# Mutating an antibody against a DUF1795 protein

An aspartate sits on a strand of the target, a DUF1795 domain-containing protein from Enterobacterales, and offers both its side chain and its backbone for hydrogen bonding. The starting antibody Fv meets it with the heavy chain, while the light chain lies over nearby loops. The structures and binding effects described here all come from computation, and none has been measured.

Target sequence: MSDVKYTLSEGTLTLPEAVQDRSMTILSLPKAGASLVLTRAWDVKPGDEEAYLKSQVAKIKRDMKKFTGGEAQDTQVGGRPAQEVALRFENHGVTVHEQLATTMLDDHLLVMAMSRTAPFDEDALALWESIKAGLEFTPGEGA

Starting design: VH: QVQLQESGPGLVKPSQTLSLTCSFSGFSVSSPGFSAGWIRQPSGKGLEWLAYILSSGSLFYNPSLKSRLTISKDTSKNQVSLKITSVTAADTAVYFCARVKRGTIDYWGQGTLVTVSS VL: DIQMTQSTSSLSASVGDRVTITCRASQRIDSSLAWYQQKPGKAVKLLIYYADRLQSGVPSRFSGSGSGTDYTLTISSLQQEDFATYFCQQAYTYPATFGQGTKLEIK

Predicted starting complex, target first:
């Protein structure tokens, strides 16, 4: 097979070779007062995801003001084992509350971040859990 | 040193509720990275997972027993518990508690035999 | 649920032998595979995680390999204490599922 398909929200591209999707997905959830960001890390091997999460948290702590962050804890994304951490920091004078989760896939680490300017109350935490649990992986990648 | 110890009734009559407790030593069930589970093994048979409780609060129950299972955590006693209602002879097994990290079991308990008999 | 199959239920070997135990998943599990050792009267021990990573305190004669759906546990030079039952387990998705076990016996 010389051609591969790549699907995005507007449709499907046909490409001459396999690709690494290095895009960033940024979604606004205005009723929840939140943004959801998905990124992909292609240089993380199975078993190294905890070190990657720690390094990302360290970058935020270094770059942002008024940082606080909890310890990583076990969670799930679409039934897959995952880790998450709750963060708080100030970015350009705005307080940000963030849930950051990572789950290891075949050839890349999926990183999910939900950020709010308000604290995560019970409803926001429930929404975060629902978003994580509700991810349905494409067959052959994460199922 | 991390150790897990199951405690259970040994013998249970059909239709009763089976209650199991796992005591943890060498680490705290309140730790942010703590996840635990229960697995059973009937005599001469394979391992069957029963329930997990993840540190995020997510619960997973074996679908074939779902309505009969309850897993819970008691941080004051440093324990994890499992209840199985309406037991039958099919529930006779060695029961293991487990510490779970990212879906892998890094520590198992010794196992406790539970026999369901009239 | 992901079915894990260990097609060999028992295997006879002598001290010093190289032993290979196989495990197949019903779908790709992306190296999210653990191996456990079970001996009568003792707690089950984790040997290998992520298909090929050796758990701390496990002798280096144990190794794991495989990808996709097919995985192996190898003991390079069998010792007396290695006679046990070995289980694979997928850690790819909850709930965990286990192979049926392979009992390694003295020839």
């Amino acid at each position: 097979m010389s051609d591969v398909k790549y699907t995005l929200s507007e449709g499907t591209l046909t490409l001459p070779e396999a690709v690494q999707d290095r895009s960033m997905t940024i979604l606004s959830l205005p009723k929840a007062g939140a943004s959801l960001v998905l990124t992909r890390a292609w240089d993380v091997k199975p078993g190294d995801e905890e070190a990657y999460l720690k390094s990302q948290v360290a970058k935020i702590k270094r770059d942002m003001k008024k940082f606080t962050g909890g310890e990583a804890q076990d969670t799930q994304v679409g039934g897959r084992p995952a880790q998450e951490v709750a963060l708080r920091f100030e970015n350009h004078g705005v307080t940000v509350h963030e849930q950051l989760a990572t789950t290891m896939l075949d050839d890349h680490l999926l990183v999910m971040a939900m950020s709010r300017t308000a604290p995560f109350d019970e409803d926001a935490l429930a929404l975060w859990e629902s978003i994580k649990a509700g991810l349905e992986f494409t067959p052959g990648e994460g199922a | 040193q991390v150790q897990l110890q199951e405690s259970g009734p040994g013998l249970v009559k059909p239709s009763q509720t089976l209650s199991l407790t796992c005591s943890f030593s060498g680490f705290s069930v309140s730790s942010p990275g703590f996840s635990a589970g229960w697995i059973r093994q009937p005599s001469g048979k394979g391992l069957e997972w029963l329930a997990y409780i993840l540190s995020s609060g997510s619960l997973f129950y074996n679908p074939s027993l779902k309505s009969r299972l309850t897993i819970s955590k008691d941080t004051s006693k440093n324990q994890v518990s499992l209840k199985i209602t309406s037991v039958t002879a099919a529930d006779t097994a060695v029961y293991f508690c487990a510490r779970v990290k990212r879906g892998t079991i890094d520590y198992w308990g010794q196992g406790t035999l539970v026999t369901v008999s009239s | 649920d992901i079915q894990m199959t260990q097609s060999t239920s028992s295997l006879s070997a002598s001290v010093g032998d190289r032993v290979t135990i196989t495990c197949r998943a019903s779908q790709r599990i992306d190296s999210s595979l653990a191996w456990y050792q079970q001996k009568p009267g003792k707690a089950v021990k984790l040997l290998i995680y992520y298909a090929d990573r050796l758990q701390s305190g496990v002798p280096s004669r144990f190794s794991g390999s495989g990808s996709g759906t097919d995985y192996t546990l190898t003991i390079s030079s069998l010792q007396q204490e290695d006679f046990a039952t070995y289980f694979c387990q997928q850690a790819y998705t909850y709930p965990a599922t286990f192979g049926q076990g392979t009992k390694l016996e003295i020839k």

Numbering is sequential along each chain rather than by an antibody scheme. Antibody residues are marked heavy-chain or light-chain, and all others belong to the target.

## Round 1

Problem: Light-chain Ile29 has no steady target contact, while light-chain Tyr92 rests against Arg80 and hydrogen-bonds to it. What do light-chain I29V and Y92F do?

Solution: Predicted binding is about the same, and the starting design is kept. The phenylalanine still touches Arg80 without the hydrogen bond, although light-chain Tyr94 loses its contact there. The hydroxyl appears to add little.

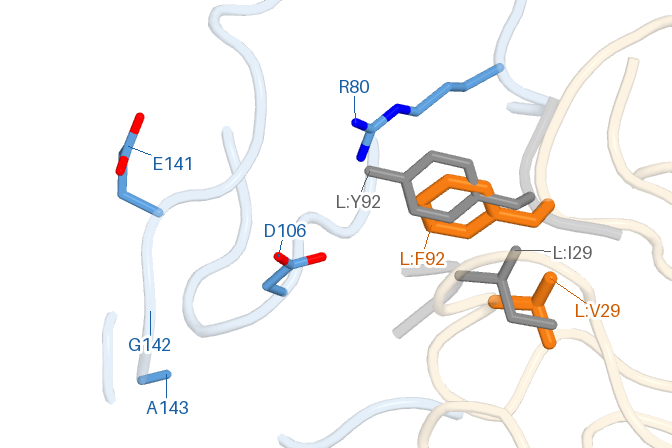
Light-chain Y92F and I29V are shown near Arg80 and Asp106, with old side chains gray, new ones orange and target residues blue. Each close-up shows one of several predicted models, with close polar atoms joined by dashes; some don't hold up in repeat predictions, and the text doesn't count them.

## Round 2

Problem: Heavy-chain Phe60 touches Gln76. Light-chain Tyr94 lies against Gln76, Arg80 and Pro81 and shares a backbone hydrogen bond with Gly79. How do heavy-chain F60G and light-chain Y94I fare?

Solution: This variant is expected to be a weaker binder than the start. Glycine makes no steady contact, and isoleucine keeps Gln76 and Gly79 but leaves Arg80 and Pro81. The lost aromatic surface probably outweighs new heavy-chain contacts with Gln73 and Glu84.

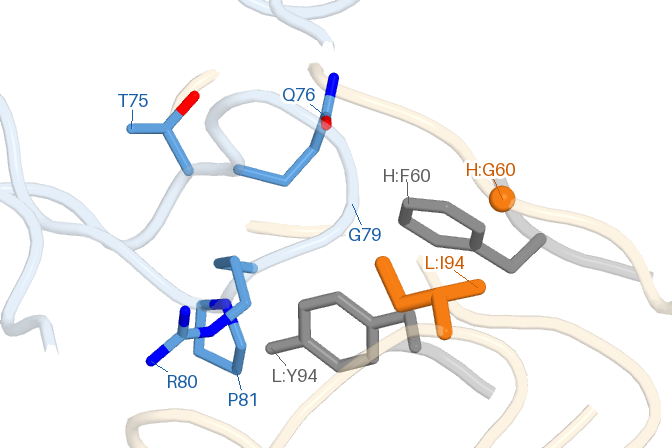
Light-chain Y94I and heavy-chain F60G appear with Gln76, Gly79, Arg80 and Pro81.

## Round 3

Problem: Heavy-chain Gly33 only grazes the target. Heavy-chain Ser56, in CDR-H2, hydrogen-bonds to Thr75 and the backbone of the strand aspartate, Asp74. What follows from heavy-chain G33S and S56N?

Solution: A stronger binder is expected, and both mutations carry forward. The new serine bonds to Glu71. The asparagine keeps the backbone pairing with Asp74 and the Thr75 bond while its longer amide reaches Glu84 and Glu129. Either gain could offset the salt bridge that heavy-chain Arg102 loses with Glu50.

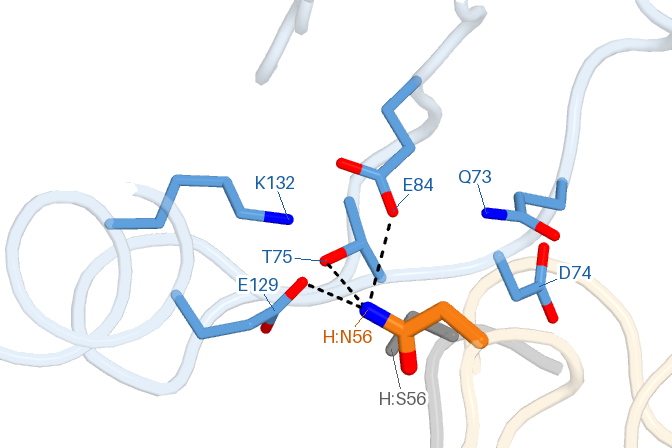
Heavy-chain S56N is shown among Asp74, Thr75, Glu84 and Glu129.

## Round 4

Problem: Heavy-chain Arg102, in CDR-H3, forms a salt bridge with Glu49, touches Gln83 and bonds through its backbone to Asp74. Light-chain Arg53 pairs with Asp48, touches Gly47 and bonds to the Pro46 backbone. What happens with heavy-chain R102K and light-chain R53Y?

Solution: Compared with the best design so far, this is expected to be a weaker binder. Lysine preserves its predecessor's contacts, but tyrosine only skims the loop, and light-chain Tyr50 leaves Pro46. The loosened hold on that loop is the likelier cause.

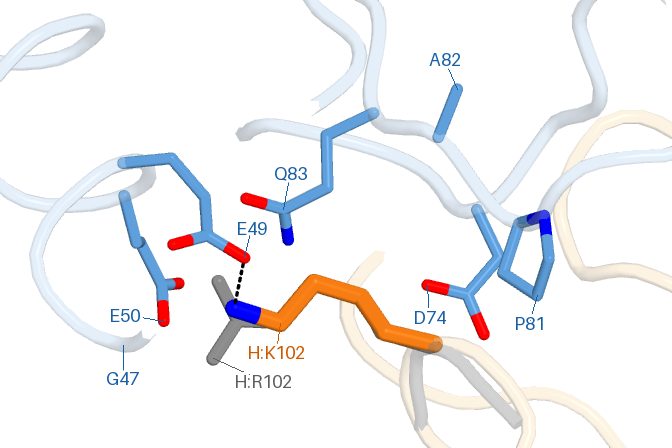
Heavy-chain R102K is drawn with Glu49, Glu50, Asp74 and Gln83.

## Round 5

Problem: Heavy-chain Asn56 bonds to Asp74, Thr75, Glu84 and Glu129, and light-chain Tyr94 covers Gln76, Arg80 and Pro81. What is the effect of heavy-chain N56K with light-chain Y94T?

Solution: The result is expected to be a much weaker binder. Lysine forms salt bridges with Glu84 and Glu129 but sits near the positive Lys132. Its backbone pairing with Asp74 is gone, as are the bonds from heavy-chain Ser35 and Ser55. Threonine bonds to Gln76 and Gly79 without replacing the ring's coverage. The added charge pairs apparently cannot repay these losses.

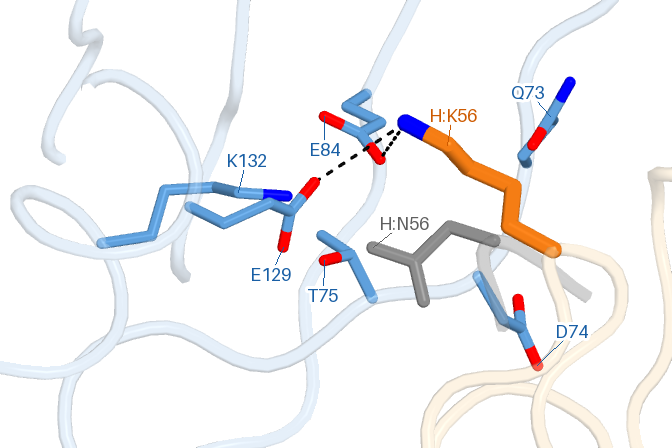
Heavy-chain N56K appears beside Asp74, Glu84, Glu129 and Lys132.

## Round 6

Problem: Heavy-chain Lys101 forms a salt bridge with Glu50, and light-chain Tyr94 lies over Arg80 and Pro81. How does the design respond to heavy-chain K101Y and light-chain Y94H?

Solution: A far weaker binder is expected. The complex cannot be modelled reliably, so no new contacts are available to explain the result. Removing a positive charge opposite Glu50 may contribute.

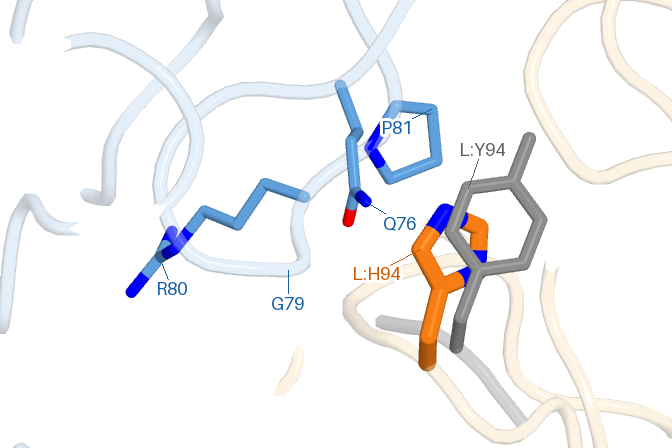
Light-chain Y94H is shown with Gln76, Gly79, Arg80 and Pro81.

## Round 7

Problem: Heavy-chain Arg102 engages Glu49, Asp74 and Gln83, while light-chain Tyr50 rests on Pro46 and Gly47. What do heavy-chain R102G and light-chain Y50F change?

Solution: The pair is expected to give a weaker binder. Phenylalanine keeps the ring's contacts, whereas glycine merely brushes Asp74 and Pro81. The missing arginine is the more plausible cause.

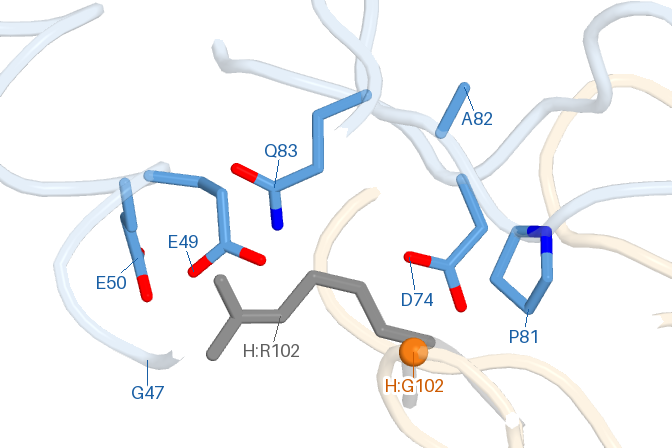
Heavy-chain R102G is drawn near Glu49, Asp74, Pro81 and Gln83.

## Round 8

Problem: Heavy-chain Ser33 hydrogen-bonds to Glu71, and heavy-chain Ser55 to the Asp74 backbone. What comes of heavy-chain S33N and S55K?

Solution: This design is expected to be a much weaker binder. Both bonds vanish, leaving the asparagine faintly touching Ala72 and the lysine against Gln73. Heavy-chain Asn56 also loses its pairing with Asp74, which suggests that a long neighbour pushes CDR-H2 off the strand.

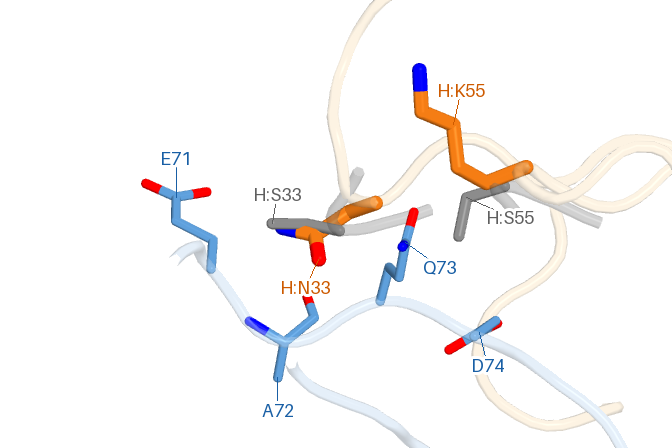
Heavy-chain S33N and S55K appear with Glu71, Ala72, Gln73 and Asp74.

## Round 9

Problem: Heavy-chain Arg102 pairs with Glu49, and light-chain Tyr50 covers Pro46 and Gly47. How do heavy-chain R102M and light-chain Y50D compare with the best design so far?

Solution: They are expected to make a weaker binder. Methionine keeps the Asp74 bond and lies along Pro81, Ala82 and Gln83, but cannot form a salt bridge. The new aspartate bonds to the Gly47 backbone close to Glu49. Both charge changes probably suit this acidic patch poorly.

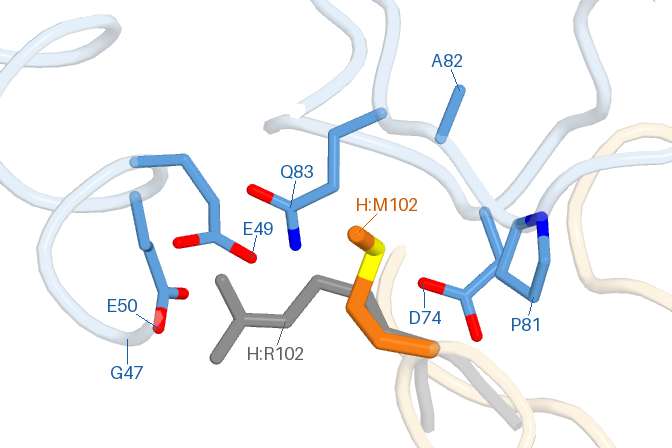
Heavy-chain R102M is shown beside Glu49, Pro81, Ala82 and Gln83.

## Round 10

Problem: Light-chain Asp30 touches the similarly charged Asp106, and light-chain Tyr94 spans Gln76, Arg80 and Pro81. What results from light-chain D30H and Y94Q?

Solution: The expectation is a weaker binder. Histidine bonds to Asp106 and glutamine to Gln76, but the ring's contacts with Arg80 and Pro81 disappear. Heavy-chain Ser55 and Asn56 also lose bonds to Asp74, though heavy-chain Pro32 gains one. These losses may mask any relief of charge repulsion.

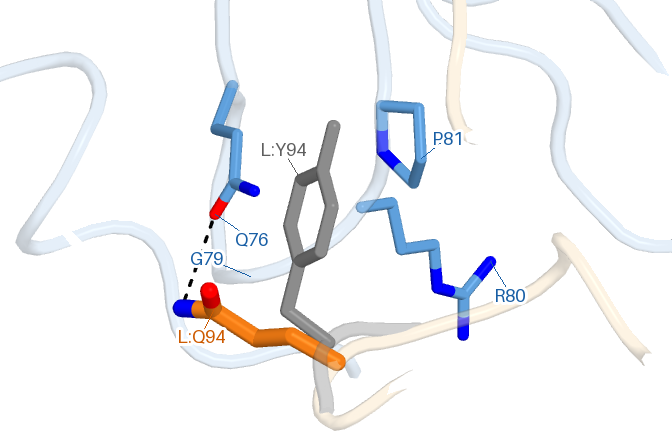
Light-chain Y94Q is drawn with Gln76, Gly79, Arg80 and Pro81.

## Round 11

Problem: Heavy-chain Ser55 bonds to the Asp74 backbone, and heavy-chain Lys101 pairs with Glu50. What happens with heavy-chain S55R and K101H?

Solution: Together they are expected to yield a far weaker binder. Histidine replaces the Glu50 salt bridge with a hydrogen bond. Arginine leans on Gln73, and both it and heavy-chain Asn56 lack their bonds to Asp74. As in round 8, a long side chain seems to unseat CDR-H2.

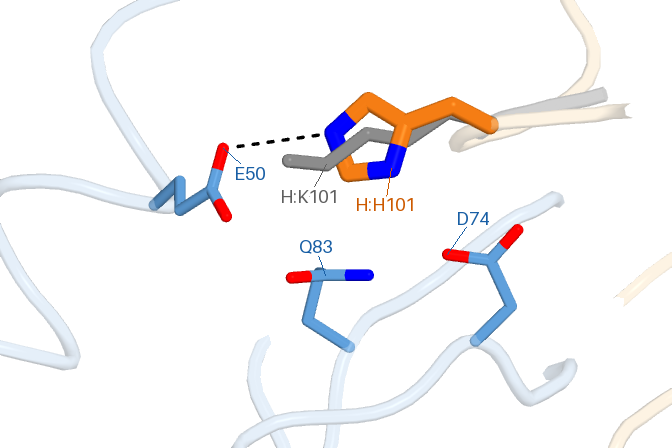
Heavy-chain K101H appears near Glu50, Asp74 and Gln83.

## Round 12

Problem: Heavy-chain Asn56 links Asp74, Thr75, Glu84 and Glu129, while heavy-chain Arg102 reaches Glu49. How do heavy-chain N56H and R102Y fare?

Solution: The variant is expected to be a weaker binder. Histidine bonds to Thr75, Glu129 and the Asp74 backbone, but loses Glu84 and the backbone-to-backbone pairing. Tyrosine lies along Pro81 to Gln83 without the salt bridge. Either loss could be responsible.

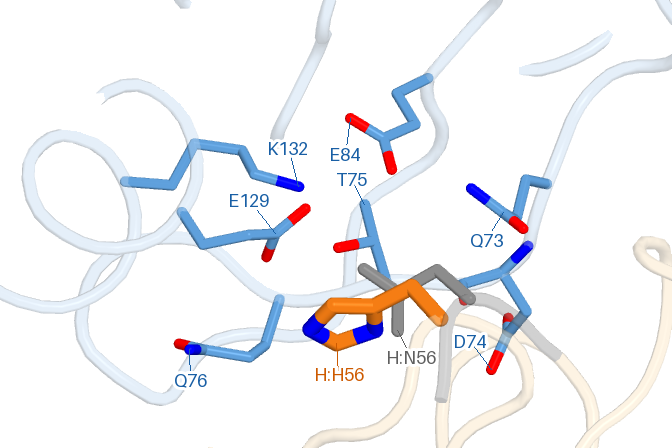
Heavy-chain N56H is shown among Asp74, Thr75, Glu84 and Glu129.

## Round 13

Problem: The amide of heavy-chain Asn56 reaches Glu84 and Glu129, and light-chain Asp30, in CDR-L1, faces Asp106. What do heavy-chain N56S and light-chain D30R do?

Solution: This is expected to be a stronger binder, and it becomes the best design so far. Serine keeps Asp74 and Thr75 but gives up the glutamates. Arginine bonds to the backbones of Val44, Leu105 and Asp106 and nestles against Pro46 and Met104. Trading repulsion for these contacts probably drives the gain, though the arginine is not tested alone.

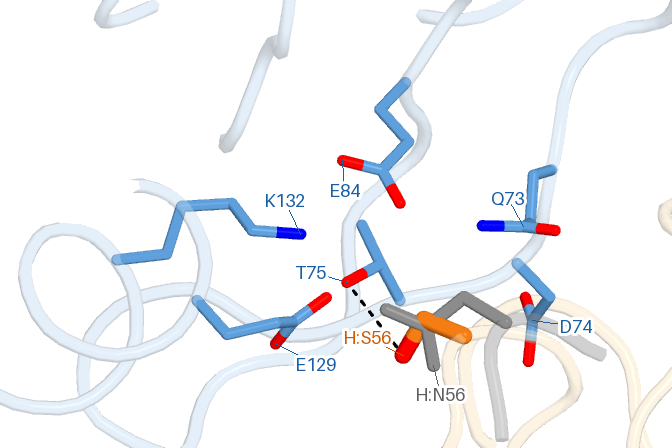
Heavy-chain N56S is drawn with Gln73, Asp74, Thr75 and Glu84.

## Round 14

Problem: Heavy-chain Ser56 contacts Gln73, Asp74 and Thr75, and heavy-chain Phe60 now touches Gln76 and Gly79. What follows from heavy-chain S56N and F60V?

Solution: The expected result is a stronger binder, and both mutations are kept. Asparagine regains Glu84 and Glu129, and heavy-chain Ser58 also bonds to Glu129. Valine retains the Gln76 contact. The richer polar network plausibly helps, but its share cannot be separated from the valine's.

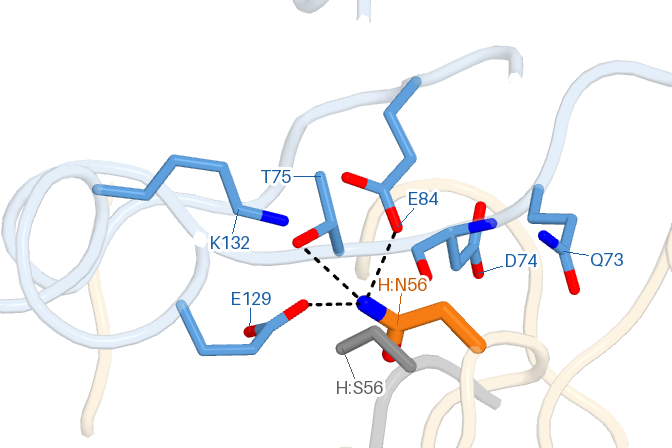
Heavy-chain S56N appears beside Asp74, Thr75, Glu84 and Glu129.

## Round 15

Problem: Heavy-chain Lys101 pairs with Glu50, and light-chain Ser31 touches Pro46. What is the effect of heavy-chain K101T with light-chain S31L?

Solution: Against the best design so far, a much weaker binder is expected. Threonine loses Glu50 and scarcely reaches Asp74. Leucine still meets Pro46, but light-chain Arg28 loses Asp106 and light-chain Arg30 loses Val44. The missing charge and a disturbed CDR-L1 may both matter.

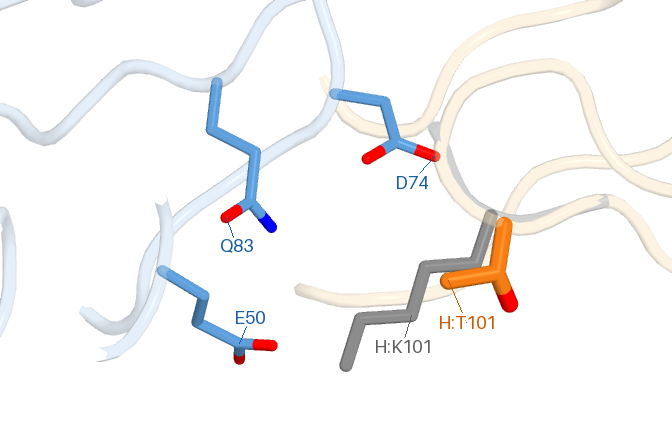
Heavy-chain K101T is shown with Glu50, Asp74 and Gln83.

## Round 16

Problem: Heavy-chain Asn56 bonds to Asp74, Thr75, Glu84 and Glu129, and light-chain Arg30 to the backbones of Val44, Leu105 and Asp106. What comes of heavy-chain N56L and light-chain R30I?

Solution: This combination is expected to be a weaker binder. Leucine touches only Gln73, while isoleucine rests against Pro46, Leu105 and Asp106. Neither side chain can hydrogen-bond, and nonpolar contact seems a poor substitute.

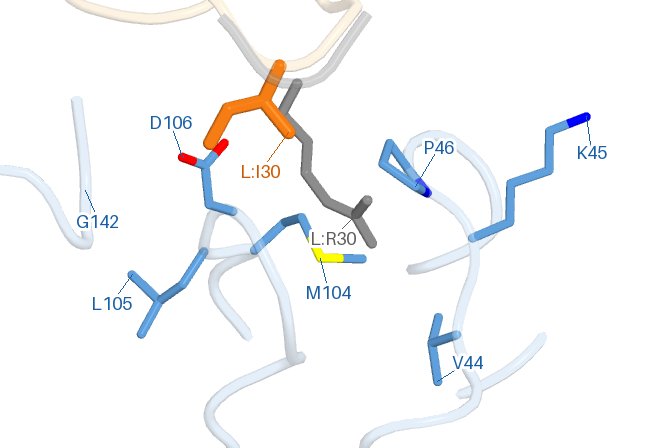
Light-chain R30I is drawn near Val44, Pro46, Leu105 and Asp106.

## Round 17

Problem: Heavy-chain Leu54 lies against Asp74 and Thr75, and light-chain Arg28 forms a salt bridge with Asp106. How does the design respond to heavy-chain L54I and light-chain R28S?

Solution: It is expected to be a far weaker binder. Isoleucine keeps only Thr75, and serine just grazes Gly142. Heavy-chain Val60 loses Gln76, which light-chain Tyr94 picks up, and light-chain Arg30 loses Val44. The broken salt bridge and a poorer fit along the strand are both plausible causes.

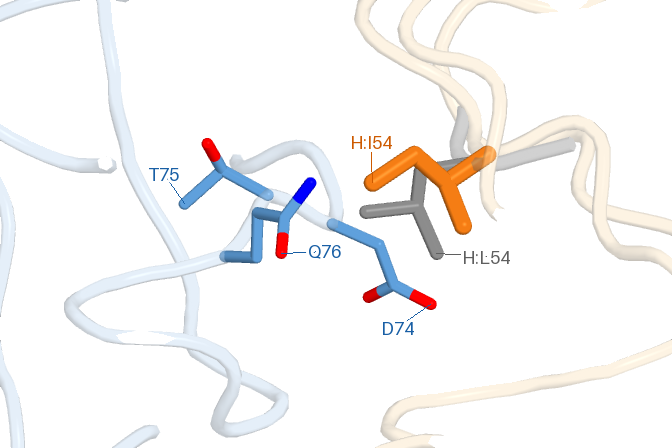
Heavy-chain L54I appears with Asp74, Thr75 and Gln76.

## The best design overall

The design from round 14 ranks highest and is expected to be a far stronger binder than the start. It carries heavy-chain G33S, S56N and F60V with light-chain D30R, and its interface is modelled with confidence.

Final design: VH: QVQLQESGPGLVKPSQTLSLTCSFSGFSVSSPSFSAGWIRQPSGKGLEWLAYILSNGSLVYNPSLKSRLTISKDTSKNQVSLKITSVTAADTAVYFCARVKRGTIDYWGQGTLVTVSS VL: DIQMTQSTSSLSASVGDRVTITCRASQRIRSSLAWYQQKPGKAVKLLIYYADRLQSGVPSRFSGSGSGTDYTLTISSLQQEDFATYFCQQAYTYPATFGQGTKLEIK

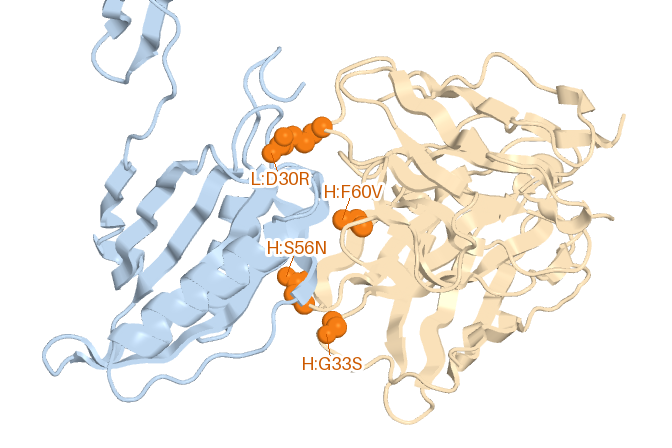
The whole final complex shows the target in pale blue and the binder in pale orange, with side chains that differ from the start as orange spheres.

## What this target wants from a binder

The predictions favor a close, hydrogen-bonded fit along the Asp74 strand. Heavy-chain Ser35 and Ser55 supply small polar groups, heavy-chain Leu54 lies alongside, and heavy-chain Asn56 pairs with the backbone while reaching Glu84 and Glu129. Serine is also workable at heavy-chain position 56.

Around the acidic patches, they favor positive side chains: heavy-chain Lys101 at Glu50, light-chain Arg53 at Asp48, and light-chain Arg28 and Arg30 around Asp106 and the nearby backbone. Arginine also remains preferred at heavy-chain position 102, although its Glu49 salt bridge is absent from the final model. Aromatic rings suit light-chain position 50, over Gly47, and light-chain positions 92 and 94, around Arg80.

The predictions disfavor long residues at heavy-chain position 55, bulky or nonpolar ones at heavy-chain position 56, acidic ones facing Glu49 or Asp106, and replacement of heavy-chain Lys101 or light-chain Tyr94. Because the mutations come in pairs, each single-position preference remains an inference.